# Binding a polar surface of Cas2 with an antibody

How does an antibody hold on to a surface that water already suits well? This site on the CRISPR-associated protein Cas2, from Paracoccaceae, mixes asparagines with acidic and basic side chains and a few hydrophobic ones. Covering those polar groups means replacing the hydrogen bonds they make to water.

The structures and outcomes described here come from computer modelling, so they are plausible predictions that no measurement has checked.

Target sequence: MASFIITYDTHAGRNYNSFYEGMNEHGGVRLAESVWGIRLNNTPAEVRDWVKGLLDDDDTIIVVQLKPKLSWGSRHASAEANEWLKENAQE

Starting antibody Fv: VH: QVQLVESGGGVVQPGRSLRLSCAASGFTFKTSSMHWVRQAPGKGLEWVAVIQSVDNKKYYTDSVKGRFTISRDNSKNTLYLQMNTLRAEDTAVYYCAREKTGKEKGNSTFMDVWGKGTTVTVSS VL: DIQMTQSPSSLSASVGDRVTITCRASQSVNSNLNWYQQKPGKAPKLLIYAASTLQSGVPSRFSGSGSGTDFTLTISSLQPEDFATYYCQQSYYIPTTFGGGTKVEIK

The predicted pose of the binder on its target:
Amino acid sequence: MASFIITYDTHAGRNYNSFYEGMNEHGGVRLAESVWGIRLNNTPAEVRDWVKGLLDDDDTIIVVQLKPKLSWGSRHASAEANEWLKENAQE
Amino acid sequence: QVQLVESGGGVVQPGRSLRLSCAASGFTFKTSSMHWVRQAPGKGLEWVAVIQSVDNKKYYTDSVKGRFTISRDNSKNTLYLQMNTLRAEDTAVYYCAREKTGKEKGNSTFMDVWGKGTTVTVSS
Amino acid sequence: DIQMTQSPSSLSASVGDRVTITCRASQSVNSNLNWYQQKPGKAPKLLIYAASTLQSGVPSRFSGSGSGTDFTLTISSLQPEDFATYYCQQSYYIPTTFGGGTKVEIK
């Protein structure tokens, strides 16, 4: 199992519910408007390609695998987002 | 067995309010985006509103903005439509519908399960 | 908002006929186009999603094609239970929009 942060640029007015439901189905946590945290048994490239199938061809995707002992900080993040970061990105 | 059952329709005077309910069963309600779609007598389908499952973001057709509010109670598996300042042109059968996503491809979404509808008649 | 124009608005056909219904979007909706069937006094029923994918339990005489702005629903051999009104719906943009419908009647 690896922890990932996924961020994206999408296009206003389009329907992205397939992506949101895909994240939810796999236990993802929305960290910010365009940022999700998720744990998957996959490589970053496999995660990127999976997300590509849920977004549009002209959307931007960045996937970052988290390693142990990361430093992190937040401001105005939800309690659920902070808990996910605490459990999945350690100092 | 997936089922949606609307209620709360009736005959009301213009300017009055109604609250529609849609009781869901047989699926995980909280992870589904939910829609209201209406059909005026002898007319086609008109999308009214959606509440998205993930962030509870709400979108409305222009003719109901500021008058109607979509909401949900996930603990009761119930979708609502609060209809204020009703007008004669709001007269319709109101359906609730479950949104499903295509699992294989793209941003495909569709309404795979519909209720039987509840009738709202706005007349003086 | 995306306008969806269906044609024809109605048609008359006999059992066994091949029926073609078209749907045009005012701008590209990619392949995010669904087809629904509605019989009098009943709720709509999903037939096809993602332009060409047949919903489970829908007979194979129904097919969908197209992408971008132009889409077609075809019934290869019309059956008595197929006399209904058919609606297209784009789901690429929010708000989602329906076409005006095509009523298929007995000739």

Residues are numbered sequentially along each chain, rather than by an antibody scheme. Antibody residues are marked heavy-chain or light-chain.

## 1. Heavy-chain Thr109Ser

Heavy-chain Thr109, in CDR-H3, hydrogen-bonds to the target's Asn15. What happens when serine takes its place?

Predicted binding is stronger, and the edit is carried forward. Serine keeps the hydroxyl and the bond to Asn15. Losing the methyl group may ease the fit, though the contacts themselves do not explain the gain.

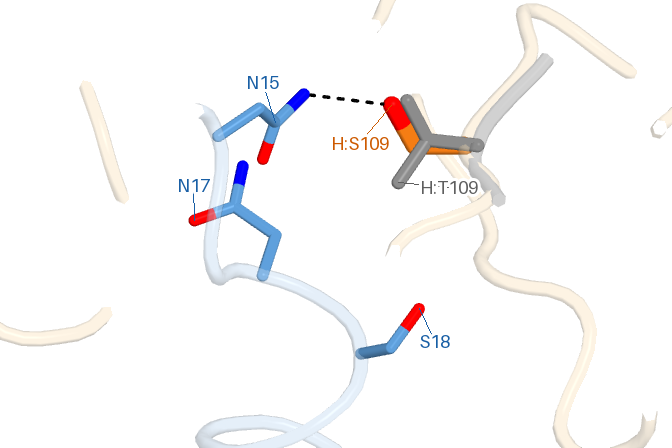
Heavy-chain Thr109Ser, with the old side chain in gray, the new one in orange, and target Asn15, Asn17 and Ser18 in blue. The close-ups each come from a single predicted structure, whose polar contacts are dashed; the discussion ignores those that don't recur across predictions.

## 2. Heavy-chain Gly106Val and light-chain Ser91Tyr

Through their backbones, heavy-chain Gly106 (CDR-H3) hydrogen-bonds to target Ser18 and Gly53, and light-chain Ser91 (CDR-L3) to target Asn15. What if both residues grow larger?

Predicted binding is about the same, and neither edit is kept. The valine has no stable contact with Cas2, while the tyrosine retains its backbone bond and also rests against Asn15. A loss and a gain may be cancelling.

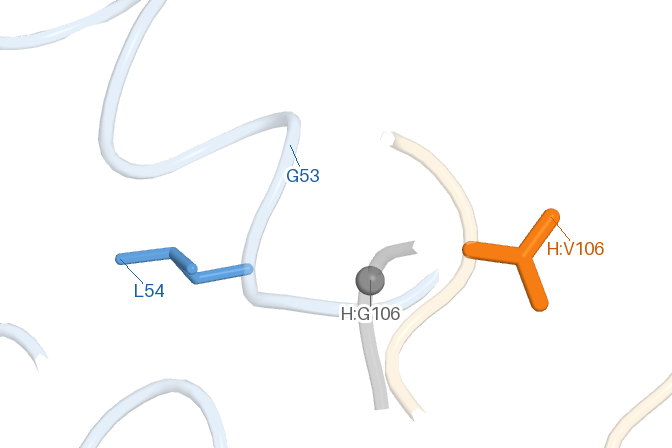
Heavy-chain Gly106Val beside target Gly53 and Leu54.

## 3. Heavy-chain Thr101Arg

Heavy-chain Thr101, in CDR-H3, lies against Asn17, Ser18 and Glu21 on a target helix and hydrogen-bonds to Glu21. How does a long, positive arginine fare here?

It brings a predicted loss and is set aside. The model cannot place the arginine reliably in this design, so its contacts offer no explanation.

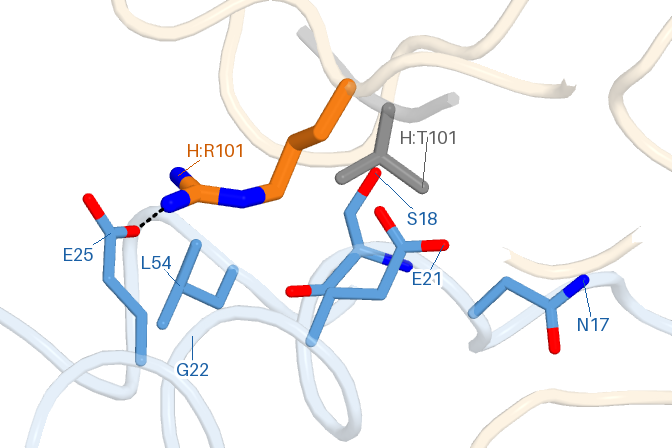
Heavy-chain Thr101Arg with target Asn17, Ser18, Glu21, Glu25 and Leu54.

## 4. Heavy-chain Ser33Met and light-chain Asn32Lys

Heavy-chain Ser33 (CDR-H1) only grazes target Asn17, and light-chain Asn32 (CDR-L1) has no lasting partner on Cas2. What do methionine and lysine do in their places?

Together they give a predicted gain, and both join the best design so far. The methionine settles against Asn17, and the lysine forms a salt bridge with target Asp56. Elsewhere, contacts form with target Asn15, Asn24 and Leu54, while hydrogen bonds to Asn17, Gly53 and Asp56 disappear. Added packing and charge pairing are both plausible causes, but neither edit can be credited alone.

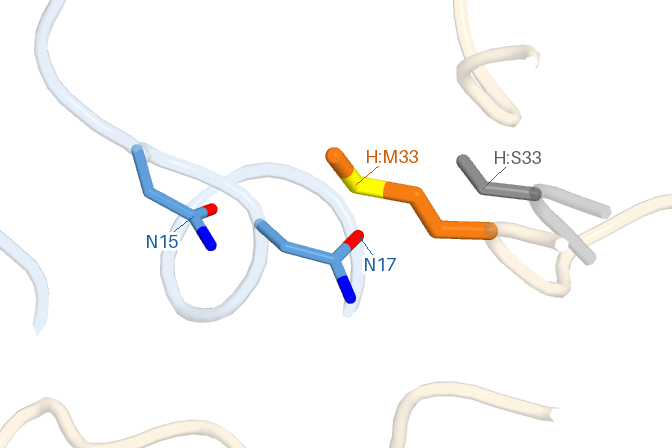
Heavy-chain Ser33Met beside target Asn15 and Asn17.

## 5. Heavy-chain Glu99Leu

Heavy-chain Glu99, in CDR-H3, hydrogen-bonds to target Asn15 and Asn17 and leans on the latter. What follows when it becomes a nonpolar leucine?

Predicted binding is weaker, so glutamate stays. Leucine still touches Asn17 but cannot hydrogen-bond to either amide, which probably matters. Other hydrogen bonds rearrange too, and light-chain Lys32 loses its salt bridge, so the cost may not be purely local.

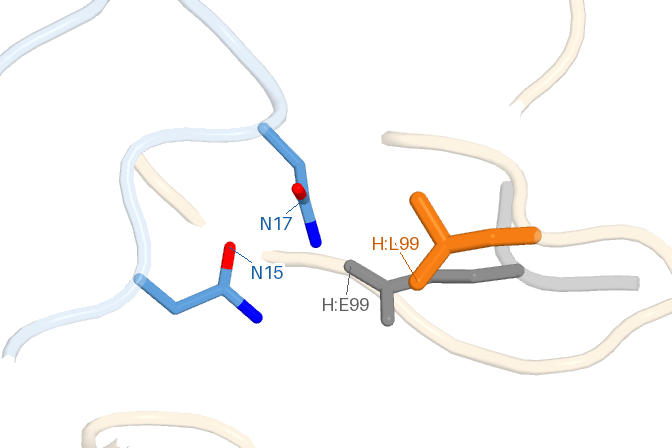
Heavy-chain Glu99Leu with target Asn15 and Asn17.

## 6. Heavy-chain Asn107His and light-chain Tyr92Phe

Heavy-chain Asn107 (CDR-H3) touches target Leu54 and hydrogen-bonds to Asp56 and the Leu55 backbone. Light-chain Tyr92 (CDR-L3) lies along target Arg14, hydrogen-bonds to it, and shares a backbone bond with Asn15. What if the first gains a ring and the second loses its hydroxyl?

Predicted binding hardly moves, and the pair is dropped. Histidine trades its old hydrogen bonds for a backbone bond to target Ser18 and touches Ser18 and Leu54. Phenylalanine lies against Arg14 and Asp56 with its backbone bond intact, while heavy-chain Ser109 loses its bond to Asn15. The new packing may offset the lost polar contacts.

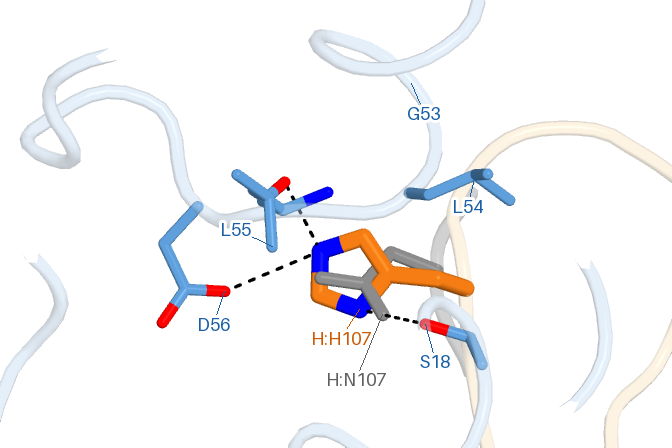
Heavy-chain Asn107His with target Ser18 and Gly53 through Asp56.

## 7. Light-chain Tyr92Arg

Light-chain Tyr92 rests on the positive target Arg14, near acidic residues. What does a positive charge of its own do?

Predicted binding is essentially unchanged, and tyrosine remains. Arginine keeps the backbone bond to target Asn15 and forms salt bridges with Asp56 and Asp57, but it also sits close to Arg14. Attraction and repulsion may roughly balance.

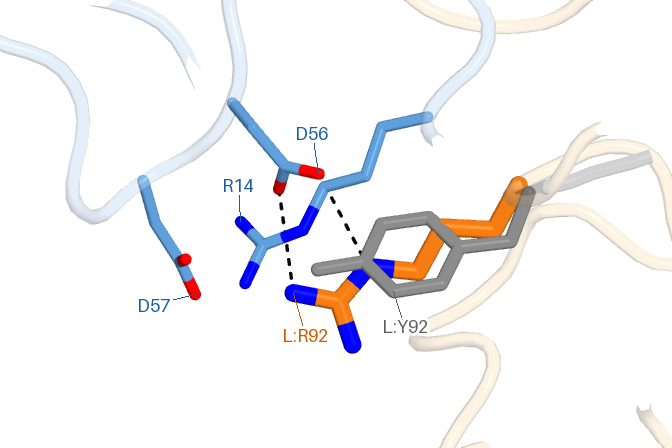
Light-chain Tyr92Arg among target Arg14, Asp56 and Asp57.

## 8. Light-chain Ser91Thr and Tyr92Phe

Light-chain Ser91 and Tyr92 both hydrogen-bond to target Asn15 through their backbones, and the tyrosine also bonds to Arg14. Does adding a methyl to one and removing the hydroxyl from the other matter?

The prediction is about level, so neither edit is adopted. The backbone bonds survive, and the ring still lies on Arg14 without hydrogen-bonding to it. This suggests that the tyrosine hydroxyl is dispensable.

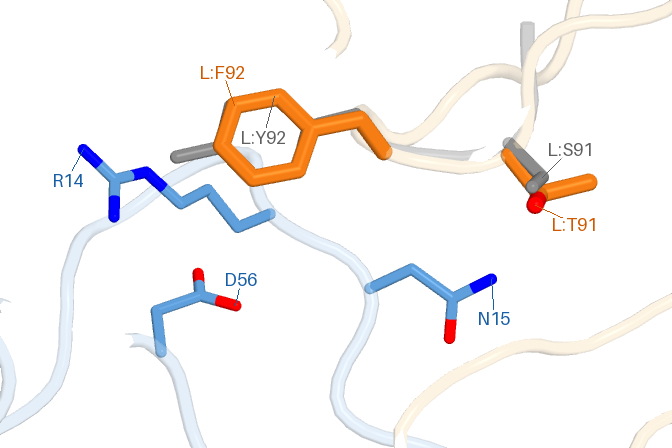
Light-chain Ser91Thr and Tyr92Phe with target Arg14, Asn15 and Asp56.

## 9. Heavy-chain Ser109Gly

Heavy-chain Ser109 hydrogen-bonds to target Asn15. What comes of shrinking it further, to glycine?

The result is a predicted loss, and serine is retained. Glycine makes no consistent target contact, and nearby heavy-chain Asn107 lets go of target Leu54 and Leu55. Removing the side chain may loosen this stretch of CDR-H3.

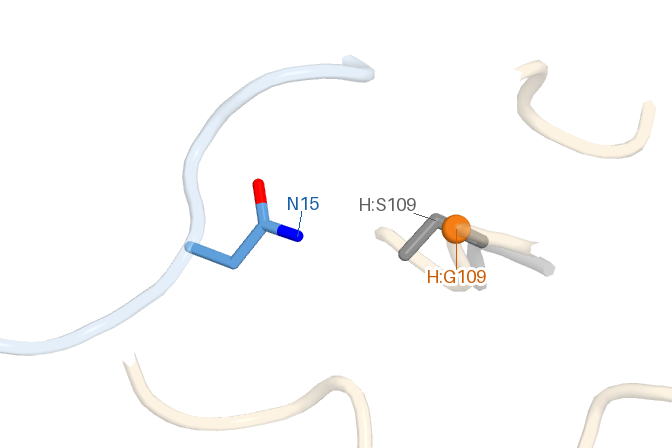
Heavy-chain Ser109Gly beside target Asn15.

## 10. Heavy-chain Asn107His

Heavy-chain Asn107 touches target Leu54 and hydrogen-bonds to Leu55 and Asp56. What does histidine do here as the only edit?

Predicted binding stays much as it was, and the edit is not kept. Histidine holds only the Leu54 contact, while heavy-chain Glu99 and Ser109 lose their bonds to target Asn17 and Asn15, respectively. These hydrogen bonds may contribute little on balance.

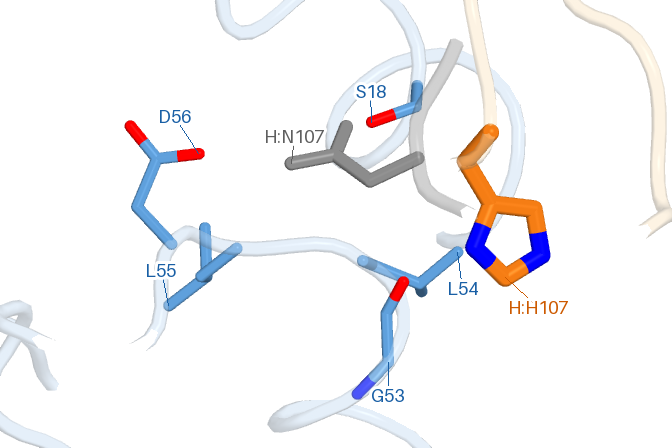
Heavy-chain Asn107His near target Ser18, Leu54, Leu55 and Asp56.

## 11. Heavy-chain Asp55Phe

Heavy-chain Asp55, in CDR-H2, forms a salt bridge with Arg30 on a target strand. How does an aromatic ring compare?

Predicted binding is weaker, and aspartate stays. Phenylalanine lies against Arg30, but that contact apparently does not make up for the lost charge pair.

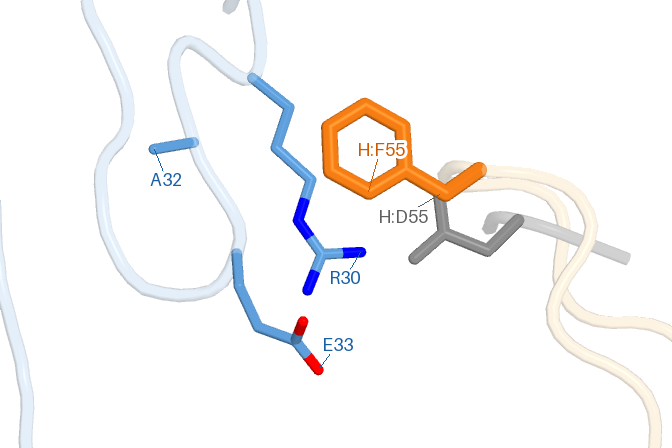
Heavy-chain Asp55Phe with target Arg30, Ala32 and Glu33.

## 12. Heavy-chain Thr101Arg

Heavy-chain Thr101 still contacts target Asn17, Ser18 and Glu21. What does arginine do here in the best design so far?

This time there is a predicted gain, and the edit is carried forward. Arginine lies along target Ser18, Glu21 and Leu54, bonds to Glu21 through its backbone, and forms a salt bridge with Glu25. Heavy-chain Lys100 also pairs with Glu21. Matching the acidic helix probably outweighs the hydrogen bonds lost from heavy-chain Glu99, Asn107 and Ser109.

Only heavy-chain Met33 and light-chain Lys32 separate this from design 3, so the value of the edit appears to depend on its surroundings.

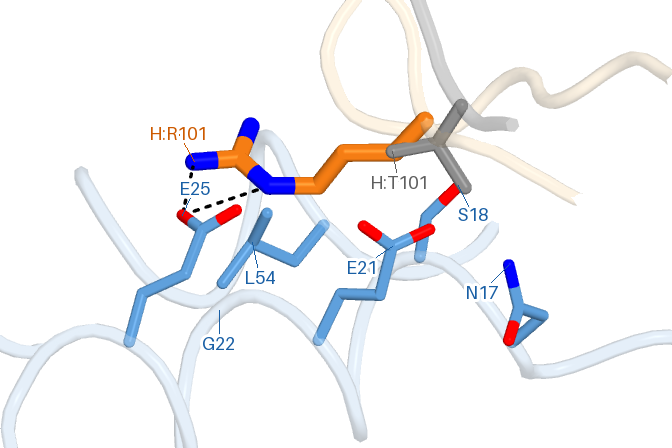
Heavy-chain Thr101Arg with target Ser18, Glu21, Glu25 and Leu54.

## 13. Heavy-chain Ser109Ala

Heavy-chain Ser109 now only brushes target Asn15, Asn17 and Ser18. What happens without its hydroxyl?

Predicted binding is far weaker, and the edit is discarded. Alanine still faintly contacts Asn15 and Ser18, and heavy-chain Val54 loses touch with target Arg30. These small changes do not explain so large an effect. The hydroxyl may help shape the loop, which would also fit the glycine result.

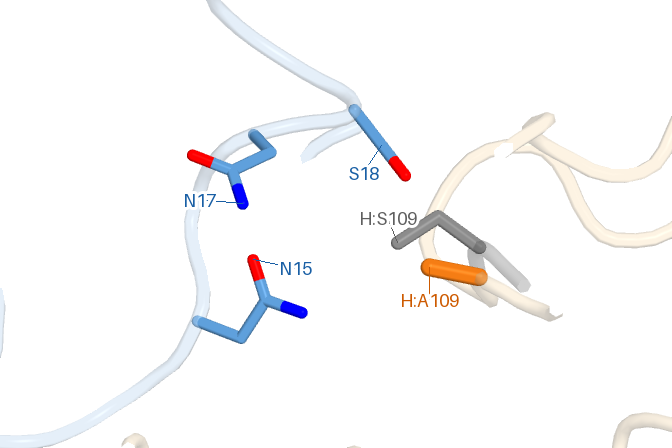
Heavy-chain Ser109Ala near target Asn15, Asn17 and Ser18.

## 14. Light-chain Tyr92Glu

Light-chain Tyr92 still lies on target Arg14 and hydrogen-bonds to it. How does a negative charge fare there?

Glutamate brings a predicted loss, so tyrosine stays. The backbone bond to target Asn15 persists, but the Arg14 contacts vanish and the carboxylate sits near target Asp56. Unlike arginine at this position, it seems to meet repulsion with no salt bridge in return.

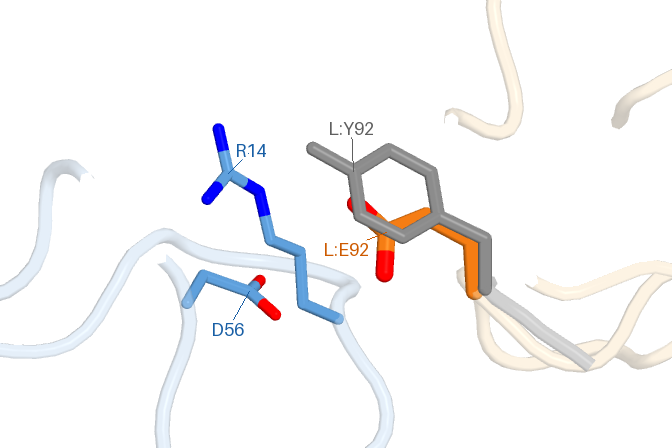
Light-chain Tyr92Glu with target Arg14 and Asp56.

## 15. Light-chain Tyr93Phe

Light-chain Tyr93, in CDR-L3, also rests against target Arg14. Does its hydroxyl make a difference?

Predicted binding is about the same, and the edit is not adopted. Phenylalanine makes the same contact, so the ring probably does the work.

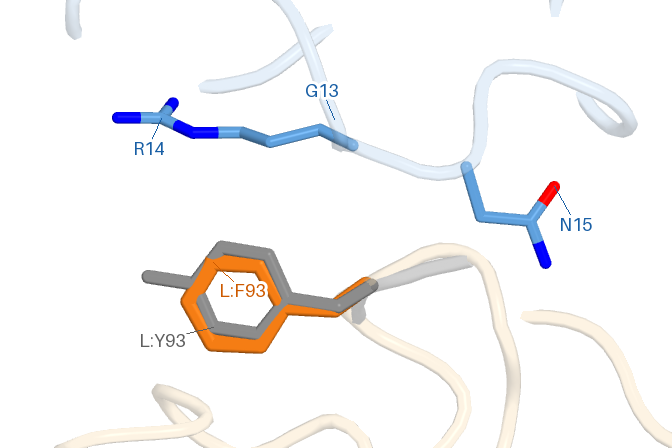
Light-chain Tyr93Phe beside target Gly13, Arg14 and Asn15.

## What does this target want from a binder?

Design 12 is the best overall, carrying heavy-chain Ser33Met, Thr101Arg and Thr109Ser with light-chain Asn32Lys. Its predicted binding is far stronger than that of the starting antibody, although confidence in the modelled interface is only moderate.

Final antibody Fv: VH: QVQLVESGGGVVQPGRSLRLSCAASGFTFKTSMMHWVRQAPGKGLEWVAVIQSVDNKKYYTDSVKGRFTISRDNSKNTLYLQMNTLRAEDTAVYYCAREKRGKEKGNSSFMDVWGKGTTVTVSS VL: DIQMTQSPSSLSASVGDRVTITCRASQSVNSKLNWYQQKPGKAPKLLIYAASTLQSGVPSRFSGSGSGTDFTLTISSLQPEDFATYYCQQSYYIPTTFGGGTKVEIK

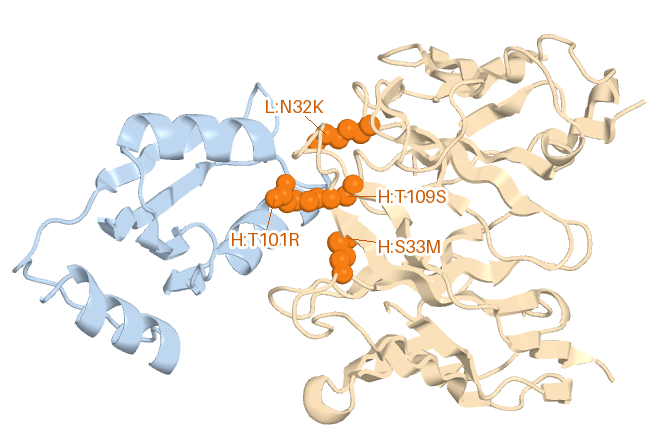
The final complex, with Cas2 in pale blue, the antibody in pale orange, and the side chains that differ from the start as orange spheres.

The predictions favor polar side chains near target Asn15 and Asn17: glutamate at heavy-chain 99 and a small, hydroxyl-bearing serine at heavy-chain 109. Backbone hydrogen bonds tie light-chain 91, 92 and 94 to the target's Gly13–Asn15 loop, and heavy-chain 106 and 108 to its Ser18.

Around this center, they favor locally matched charges. Heavy-chain Asp55 and Lys57 meet target Arg30 and Glu33, while heavy-chain Lys100 and Arg101 meet target Glu21 and Glu25. That arginine gives a predicted gain only in the design that also has heavy-chain Met33 against target Asn17 and light-chain Lys32 against target Asp56. Aromatic rings at light-chain 92 and 93 suit target Arg14, apparently with or without their hydroxyls, though arginine is also tolerated at 92.

The predictions argue against hydrophobic replacements for the acids at heavy-chain 55 and 99, a negative charge at light-chain 92, and glycine or alanine at heavy-chain 109, even when the serine there appears to touch very little.